# Side-chain replacements in a nanobody directed at an SsgA family regulator

The target was an SsgA family sporulation and cell division regulator from Actinomycetes, possibly a single domain of the full protein. The site was a face of β-strands and neighbouring loops, with hydrophobic, polar and charged side chains. All structures and binding effects described here were computed, not measured.

Target sequence: MEAEYYSAVSEDGDRIEDPSEDALFMMIGDLDGTDNTFLAVRPAGGASGWSVSVTLLDGGRFEVVRRDTARDEHEVTVSASPNDIARELTIWLAARDTGAR

Starting nanobody (VHH, 119 residues): QVKLEESGGGLVQAGRSLRLSCAASEHHGPFDRMGWFRQAPGKERESVAVIYILERSTSYADSVKGRFTISRDNAKKTLYLQMNSLKPEDTAVYYCAAGPLGDDDFSSWGQGTQVTVSS

The predicted pose of the binder on its target:
Amino acid sequence: MEAEYYSAVSEDGDRIEDPSEDALFMMIGDLDGTDNTFLAVRPAGGASGWSVSVTLLDGGRFEVVRRDTARDEHEVTVSASPNDIARELTIWLAARDTGAR
Amino acid sequence: QVKLEESGGGLVQAGRSLRLSCAASEHHGPFDRMGWFRQAPGKERESVAVIYILERSTSYADSVKGRFTISRDNAKKTLYLQMNSLKPEDTAVYYCAAGPLGDDDFSSWGQGTQVTVSS
Repeated sequence: MEAEYYSAVSEDGDRIEDPSEDALFMMIGDLDGTDNTFLAVRPAGGASGWSVSVTLLDGGRFEVVRRDTARDEHEVTVSASPNDIARELTIWLAARDTGAR
Repeated sequence: QVKLEESGGGLVQAGRSLRLSCAASEHHGPFDRMGWFRQAPGKERESVAVIYILERSTSYADSVKGRFTISRDNAKKTLYLQMNSLKPEDTAVYYCAAGPLGDDDFSSWGQGTQVTVSS
């Protein structure tokens, strides 16, 4: 079954359709410095126009890049907290669904 | 801004091999795609090989299929182009390019490295 809204894909190929906040938290926790260094969340069905990535940095911090060209958004933040990242992403992603209408 | 730096070009006899490298630095977030392009004198730039990172797939120009191989080293953030069985028609400036997530285009380009294949 295809995702209705968006899908999360990690560099190592792990994929979760329409991920929950807890699923995002778990995917962030699975990042490492070698073969699984980032994950991305993208619109369902291969659409373009927005994306988010979470990349593990040296020292256990994460770089979060949020991009939405239709709304002229391009934000880069750094956080050490997978919990805060997962929560904030869930809010940001929900705004994509609402804005898509 | 993103910096892409190519290396490995040079003068080589037809039938021989070269390996190009491209190092990426000074960027935020991962790329969705990375690729090699080339431009011969008096011709338009053309796509040679592309990796689509999250799709885990590659694309090649028909003229290089079976001879060239694109690959990427995730740990080193380095893109490669292995060029085997080189022909004089492969003579060109070769460019590394990358596109960030969220775009369907290549927005970052290297300065290029010359490859010259002699008979």

Numbering is sequential along each chain and follows no antibody scheme. In the starting model, the binder's CDR1 lay against target Phe38, Ser53, Glu63 and Val76, and CDR2 met target Glu11, Phe38 and Arg42. The framework also reached target Glu11, while Leu101 of CDR3 rested on target Ala40, Ser51 and Ser53. Each trial made one replacement in the best binder so far, called the template.

## CDR1 and the edge of CDR3

In trial 1, the Phe31→Thr variant was predicted to bind far more weakly than the template. Phe31 had no persistent target contact, yet with threonine the binder could not be placed reliably. The contacts do not explain this, although the aromatic ring may support the fold of CDR1.

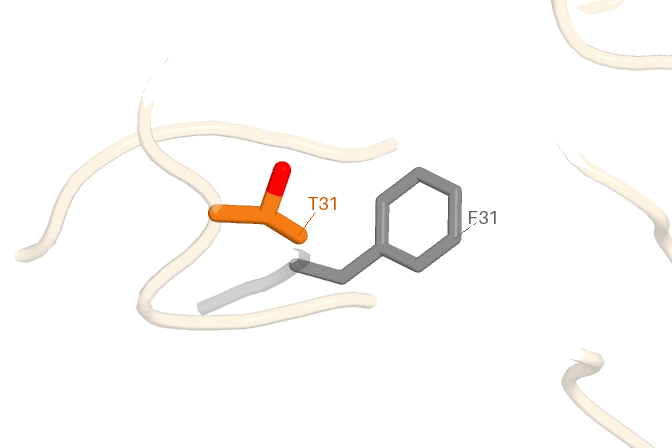
Phe31→Thr, with no target residue near enough to draw; close-ups show the old side chain in gray, the new in orange and target residues in blue. Dashes in these pictures mark polar contacts in a single prediction; only those that persist from model to model count as bonds in the text.

Introducing Pro30→Leu in trial 2 left predicted affinity about the same. Leucine, also aliphatic, covered target Phe38 and Ser53 as proline had. New CDR3 contacts with target Ser48 and Gly49 may have offset the loss of some CDR1 contacts with target Glu63 and of the binder Arg72 salt bridge to target Glu11. The template was kept.

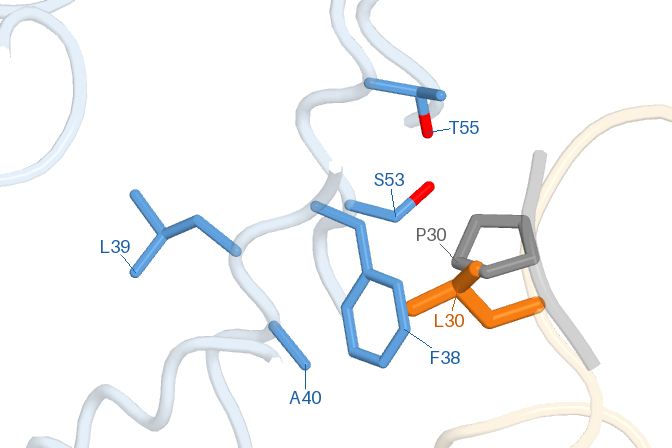
Pro30→Leu with target Phe38, Ala40, Ser53 and Thr55.

The Asp103→Asn variant of trial 3 kept its predicted affinity and was not adopted. Aspartate only grazed target Arg67 and asparagine found no lasting partner, so the charge appeared to contribute little in this template.

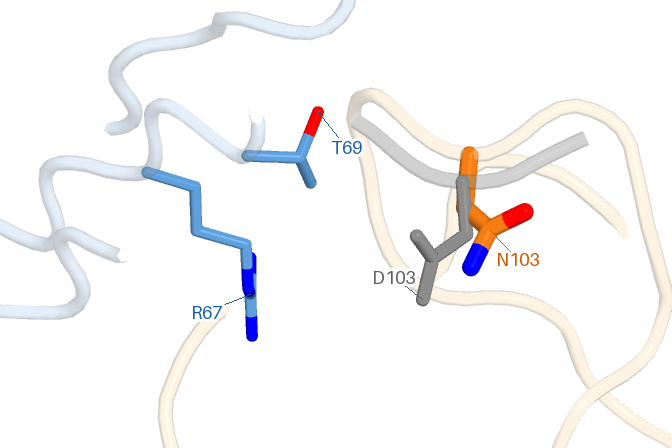
Asp103→Asn with target Arg67 and Thr69.

For Gly29→Ser, in trial 4, modelled binding was on par with the template, which was retained. The backbone hydrogen bond from glycine to target Glu63 disappeared, and serine made no stable contact. A new hydrogen bond between binder Lys77 and target Thr37 may have compensated.

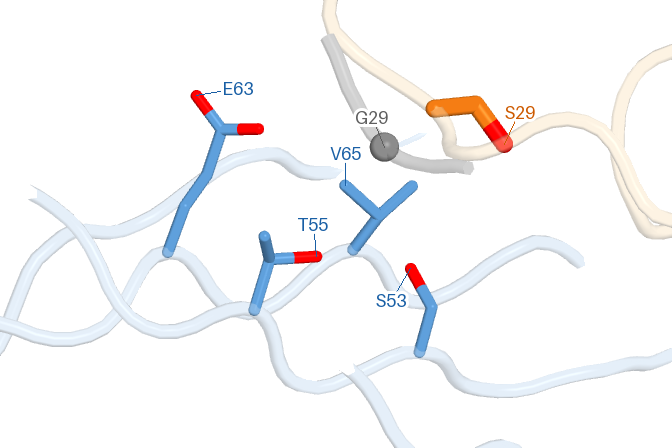
Gly29→Ser with target Ser53, Thr55, Glu63 and Val65.

## The polar side of CDR2

Introducing Arg56→Ile in trial 5 lowered predicted affinity. Arginine had hydrogen-bonded to the backbone of target Glu11, whereas isoleucine, whose side chain cannot donate such a bond, merely brushed target Gly13. Binder His28 also lost its hold on target Glu63 and Val76. A new salt bridge from binder Lys77 to target Glu11 was apparently insufficient compensation.

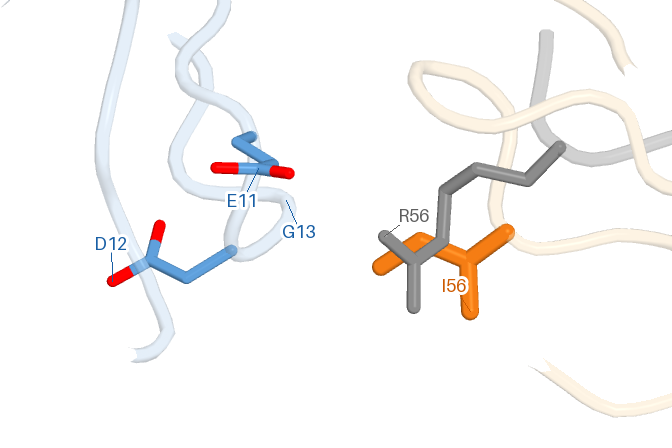
Arg56→Ile with target Glu11, Asp12 and Gly13.

The Glu55→Gly variant of trial 6 lost predicted affinity. Glutamate had formed a salt bridge with target Arg42, and without it no dependable binding orientation emerged. Both the missing charge and the greater flexibility of glycine may have contributed.

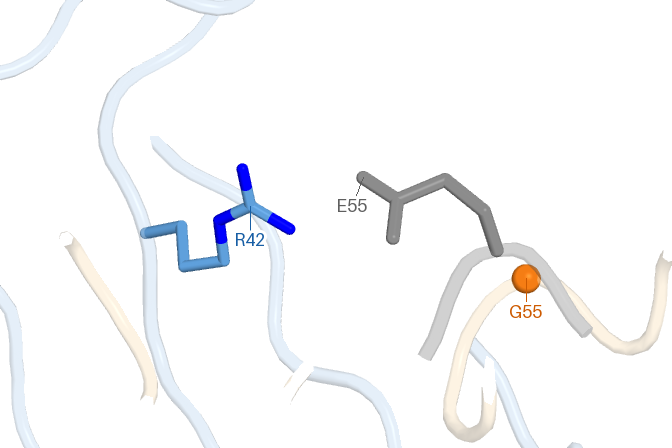
Glu55→Gly with target Arg42.

## Residues around target Ser51 and Arg42

With Gly102→Leu, in trial 7, computed binding was comparable to that of the template. Glycine had made only marginal contact with target Ser51, while leucine lay against target Trp50, Ser51 and Arg67. The additional contact brought no evident benefit, and glycine was retained.

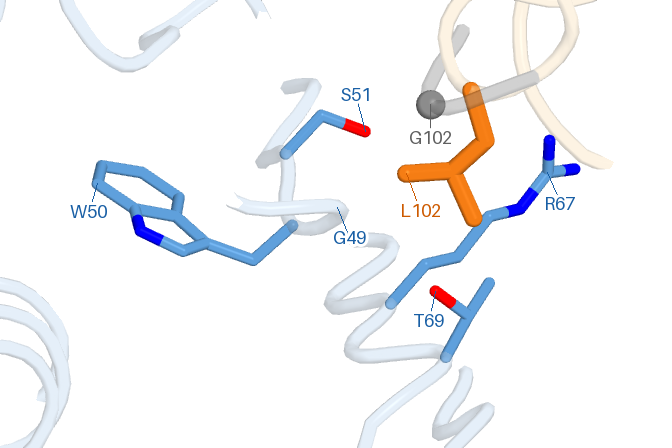
Gly102→Leu with target Trp50, Ser51 and Arg67.

Introducing Asp32→Asn in trial 8 greatly raised predicted affinity, and this variant became the template. Both side chains made only glancing contact with target Arg42, so direct contacts do not account for the gain. Removing a negative charge near an arginine would not ordinarily be expected to help; the neutral amide may instead have favored the loop conformation or been easier to shield from water.

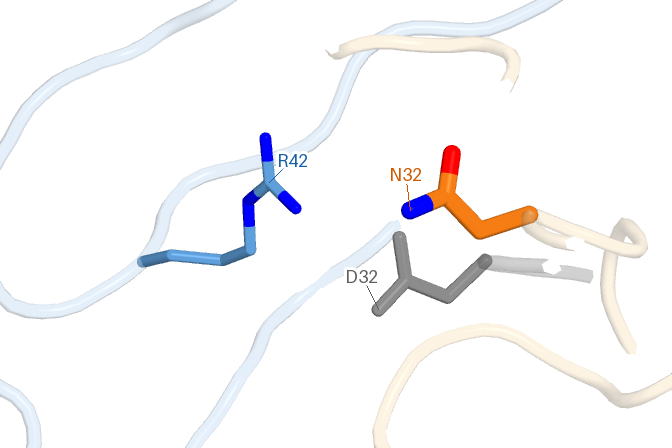
Asp32→Asn with target Arg42.

The Leu54→Tyr variant of trial 9 suffered a large loss of predicted affinity. In the new template, leucine sat among target Val9, Phe38 and Arg42, but with tyrosine the complex could not be modelled with confidence. The longer, rigid phenol probably did not fit a space suited to an aliphatic group.

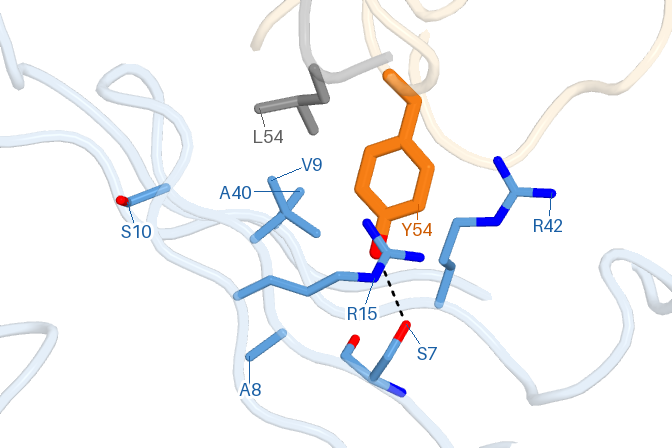
Leu54→Tyr with target Val9, Ser10, Ala40 and Arg42.

## CDR3 on the strand face

In trial 10, the Leu101→Val variant was predicted to bind more strongly and became the template. Leucine had contacted target Ala40, Arg42, Ser51 and Ser53, with a backbone hydrogen bond to target Arg67. Valine kept only the Ala40 contact, and binder Asn74 stopped resting against target Glu11. These losses do not explain the improvement, though a compact, β-branched residue may have seated the loop with less strain.

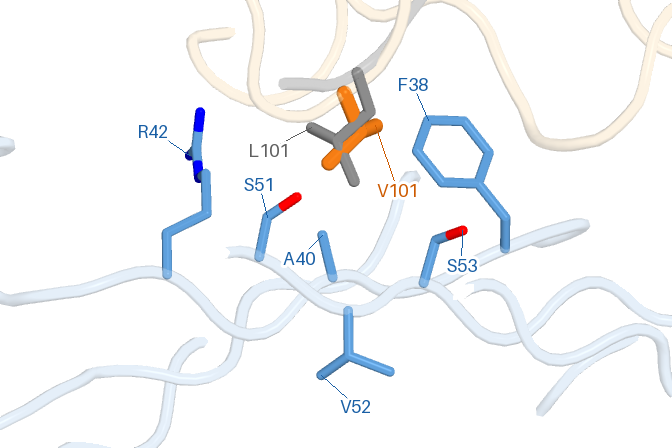
Leu101→Val with target Ala40, Arg42, Ser51 and Ser53.

Introducing Gly102→Tyr in trial 11 reduced predicted affinity. Where glycine had skimmed target Ser51, the ring reached target Val65, Arg67 and His74, and binder Val101 gained contact with target Arg42. The larger contact surface may have come at the cost of a loop shape that glycine adopts readily.

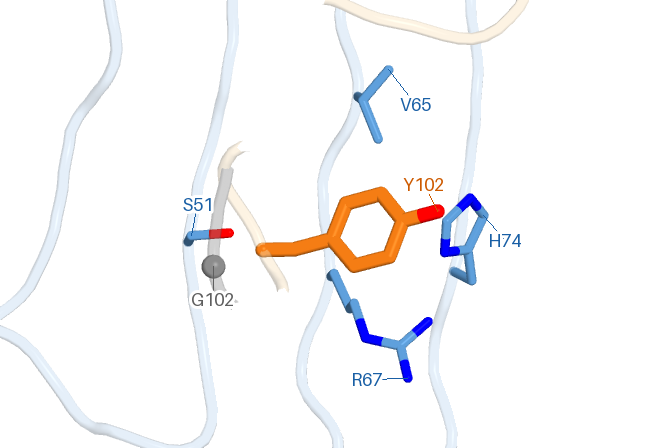
Gly102→Tyr with target Ser51, Val65, Arg67 and His74.

The Val101→Asp variant of trial 12 lost much of its predicted affinity. Aspartate kept valine's contact with target Ala40, and added packing and a salt bridge with target Arg42 and a backbone hydrogen bond to target Ser51. Holding a short, charged side chain against this partly nonpolar surface probably cost more in desolvation than those bonds returned.

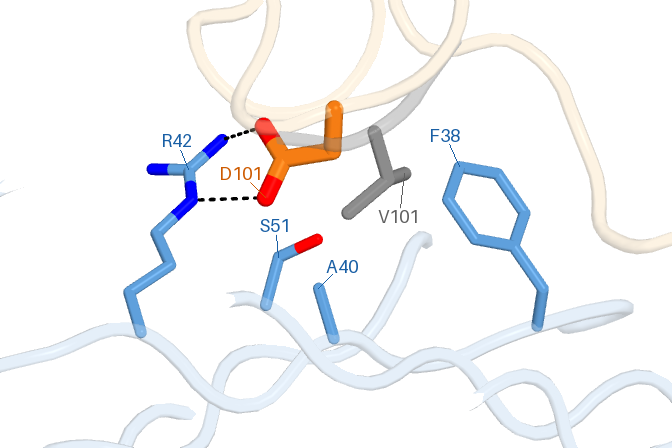
Val101→Asp with target Phe38, Ala40, Arg42 and Ser51.

For Gly102→Phe, in trial 13, modelled binding was weaker than that of the template. Phenylalanine exchanged glycine's faint contact with target Ser51 for packing against target Arg67 and His74. Since tyrosine had behaved similarly, its hydroxyl was unlikely to have been the main problem.

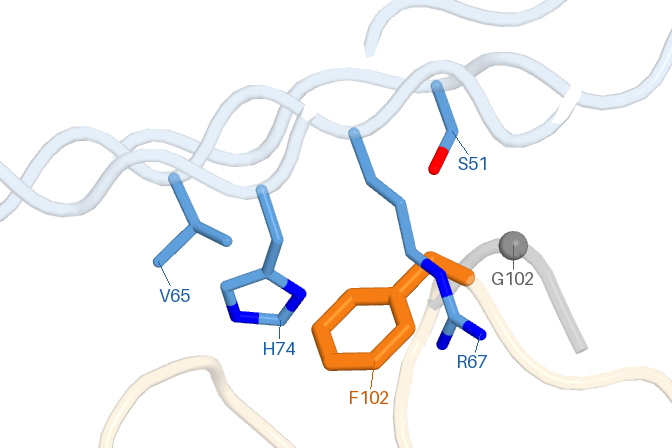
Gly102→Phe with target Ser51, Val65, Arg67 and His74.

Introducing Pro100→Leu in trial 14 raised predicted affinity, and the replacement was carried forward. Neither residue did more than graze target Arg67. However, the adjacent binder Val101 gained packing against target Ser53 and a backbone hydrogen bond to target Arg67. Releasing proline's backbone constraint may have allowed CDR3 to settle more closely.

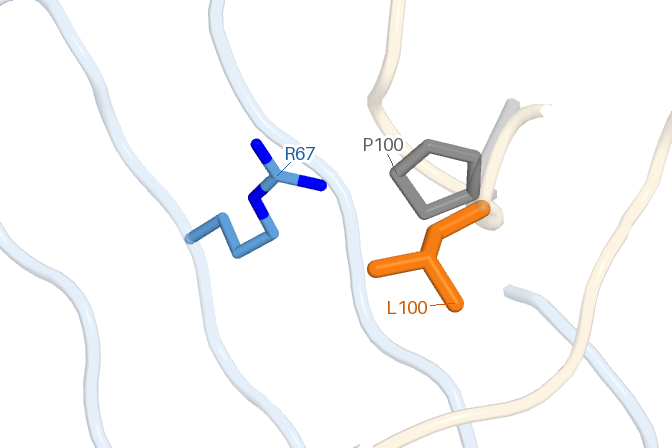
Pro100→Leu with target Arg67.

## CDR1 and CDR3 near target Glu63 and Arg67

The His28→Phe variant of trial 15 lost predicted affinity. Histidine had hydrogen-bonded to target Glu63 and lain against both Glu63 and Val76; phenylalanine, lacking ring nitrogens, held no consistent contact. Binder Gly29 and Pro30 also lost their contacts, while binder His27, Ile53 and Asn74 found new ones at target Leu57, Glu11 and Thr34, respectively. This shift suggested that histidine helped anchor CDR1.

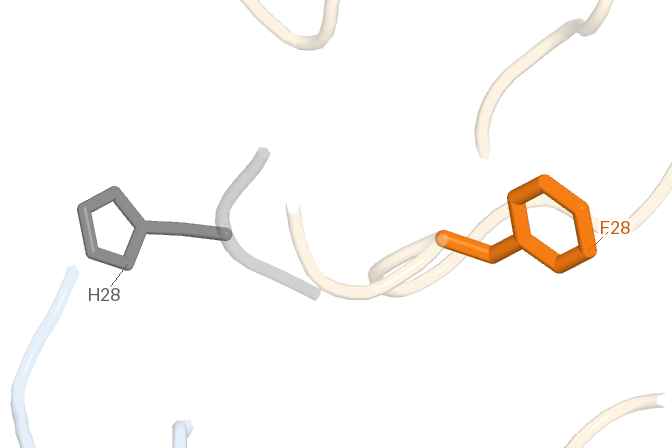
His28→Phe, with the old binder superimposed on the new pose and no target residue near enough to draw.

When Asp103→Asn was tested again in trial 16, predicted binding was weaker than that of the template. Aspartate now formed a salt bridge with target Arg67, which the neutral amide reduced to a slight touch, although binder Asn74 regained packing against target Glu11. The contrast with trial 3 suggested that the charge mattered only once the loop was positioned to use it.

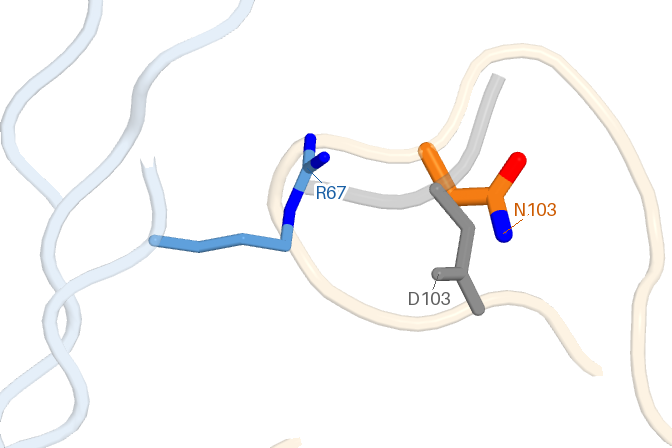
Asp103→Asn with target Arg67.

Introducing Pro30→Phe in trial 17 sharply lowered predicted affinity. Phenylalanine kept proline's contact with target Phe38 but lost that with target Ser53. Leucine had been tolerated in an earlier template, so the bulk and shape of the aromatic ring were a likelier cause than the loss of proline itself.

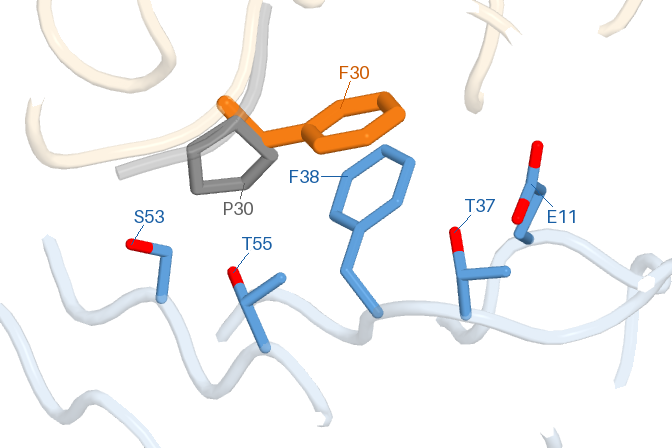
Pro30→Phe with target Thr37, Phe38, Ser53 and Thr55.

## CDR3 beside target Arg42

The Gly102→Pro variant of trial 18 lost predicted affinity. Glycine had lightly touched target Ser51 and Arg67, whereas proline pressed against both and against target Arg42. Binder Asp104 took over the Arg42 salt bridge from binder Glu55, and binder Leu54 and Val101 lost contact with target Ser10 and Ser53, respectively. The constrained backbone may have disturbed the fit of both CDR2 and CDR3.

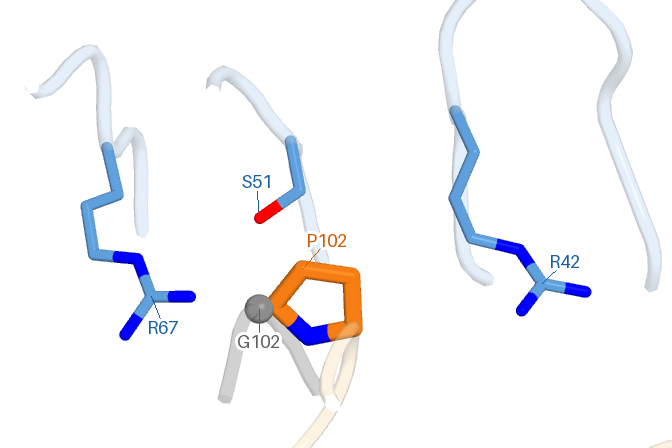
Gly102→Pro with target Arg42, Ser51 and Arg67.

With Val101→Glu, in trial 19, computed binding was on par with the template, which was kept. Glutamate retained contact with target Ala40 and formed a salt bridge to target Arg42, but gave up valine's Ser53 contact and backbone bond to Arg67. Binder Ile53 and Leu54 gained contact with target Glu11. The longer chain may have placed its charge more comfortably than aspartate had, although the templates differed.

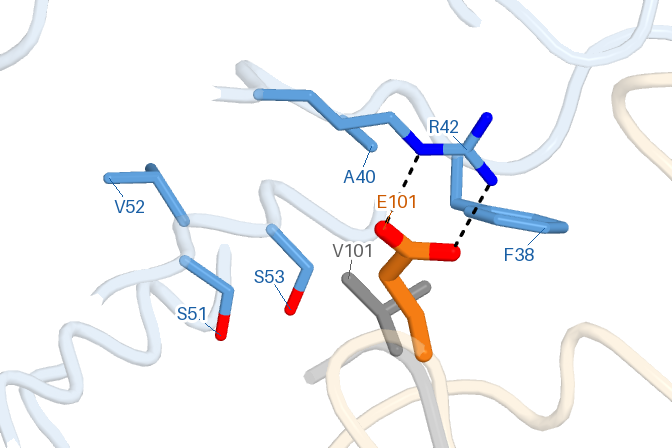
Val101→Glu with target Ala40, Arg42, Ser51 and Ser53.

## The final interface

The best design carried Asp32→Asn/Pro100→Leu/Leu101→Val. It was predicted to bind far more strongly than the starting nanobody, with a confidently modelled interface.

Final sequence: QVKLEESGGGLVQAGRSLRLSCAASEHHGPFNRMGWFRQAPGKERESVAVIYILERSTSYADSVKGRFTISRDNAKKTLYLQMNSLKPEDTAVYYCAAGLVGDDDFSSWGQGTQVTVSS

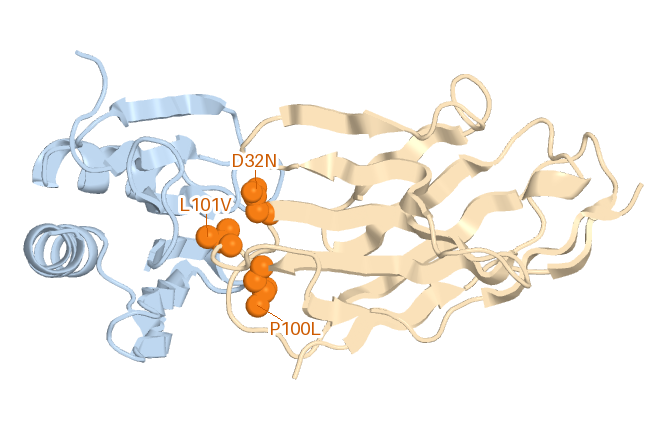
The final complex, with the target in pale blue, the binder in pale orange and the side chains that differ from the start as orange spheres.

The predictions favored a nonpolar center of modest bulk: binder Pro30 and Ile53 against target Phe38, Leu54 among target Val9, Ser10, Phe38 and Arg42, and Val101 over target Ala40 and Ser53. Around it they favored matched polar groups: binder His28 bonding to target Glu63, Arg56 to the backbone of target Glu11 and Asp12, and the acids Glu55 and Asp103 pairing with target Arg42 and Arg67. The Gly29 backbone bond to target Glu63 appeared replaceable, and framework Arg72 and Lys76, which met target Glu11, were not varied.

Binder positions with little direct contact also mattered, with phenylalanine preferred at 31, neutral asparagine at 32 and leucine at 100; nothing tested improved on glycine at 102. The predictions disfavored aromatic rings at 30, 54 and 102, proline at 102, aspartate at 101, and removal of the polar groups at 28, 55, 56 and, once its salt bridge had formed, 103. Added contacts alone were a poor guide to predicted affinity at this site.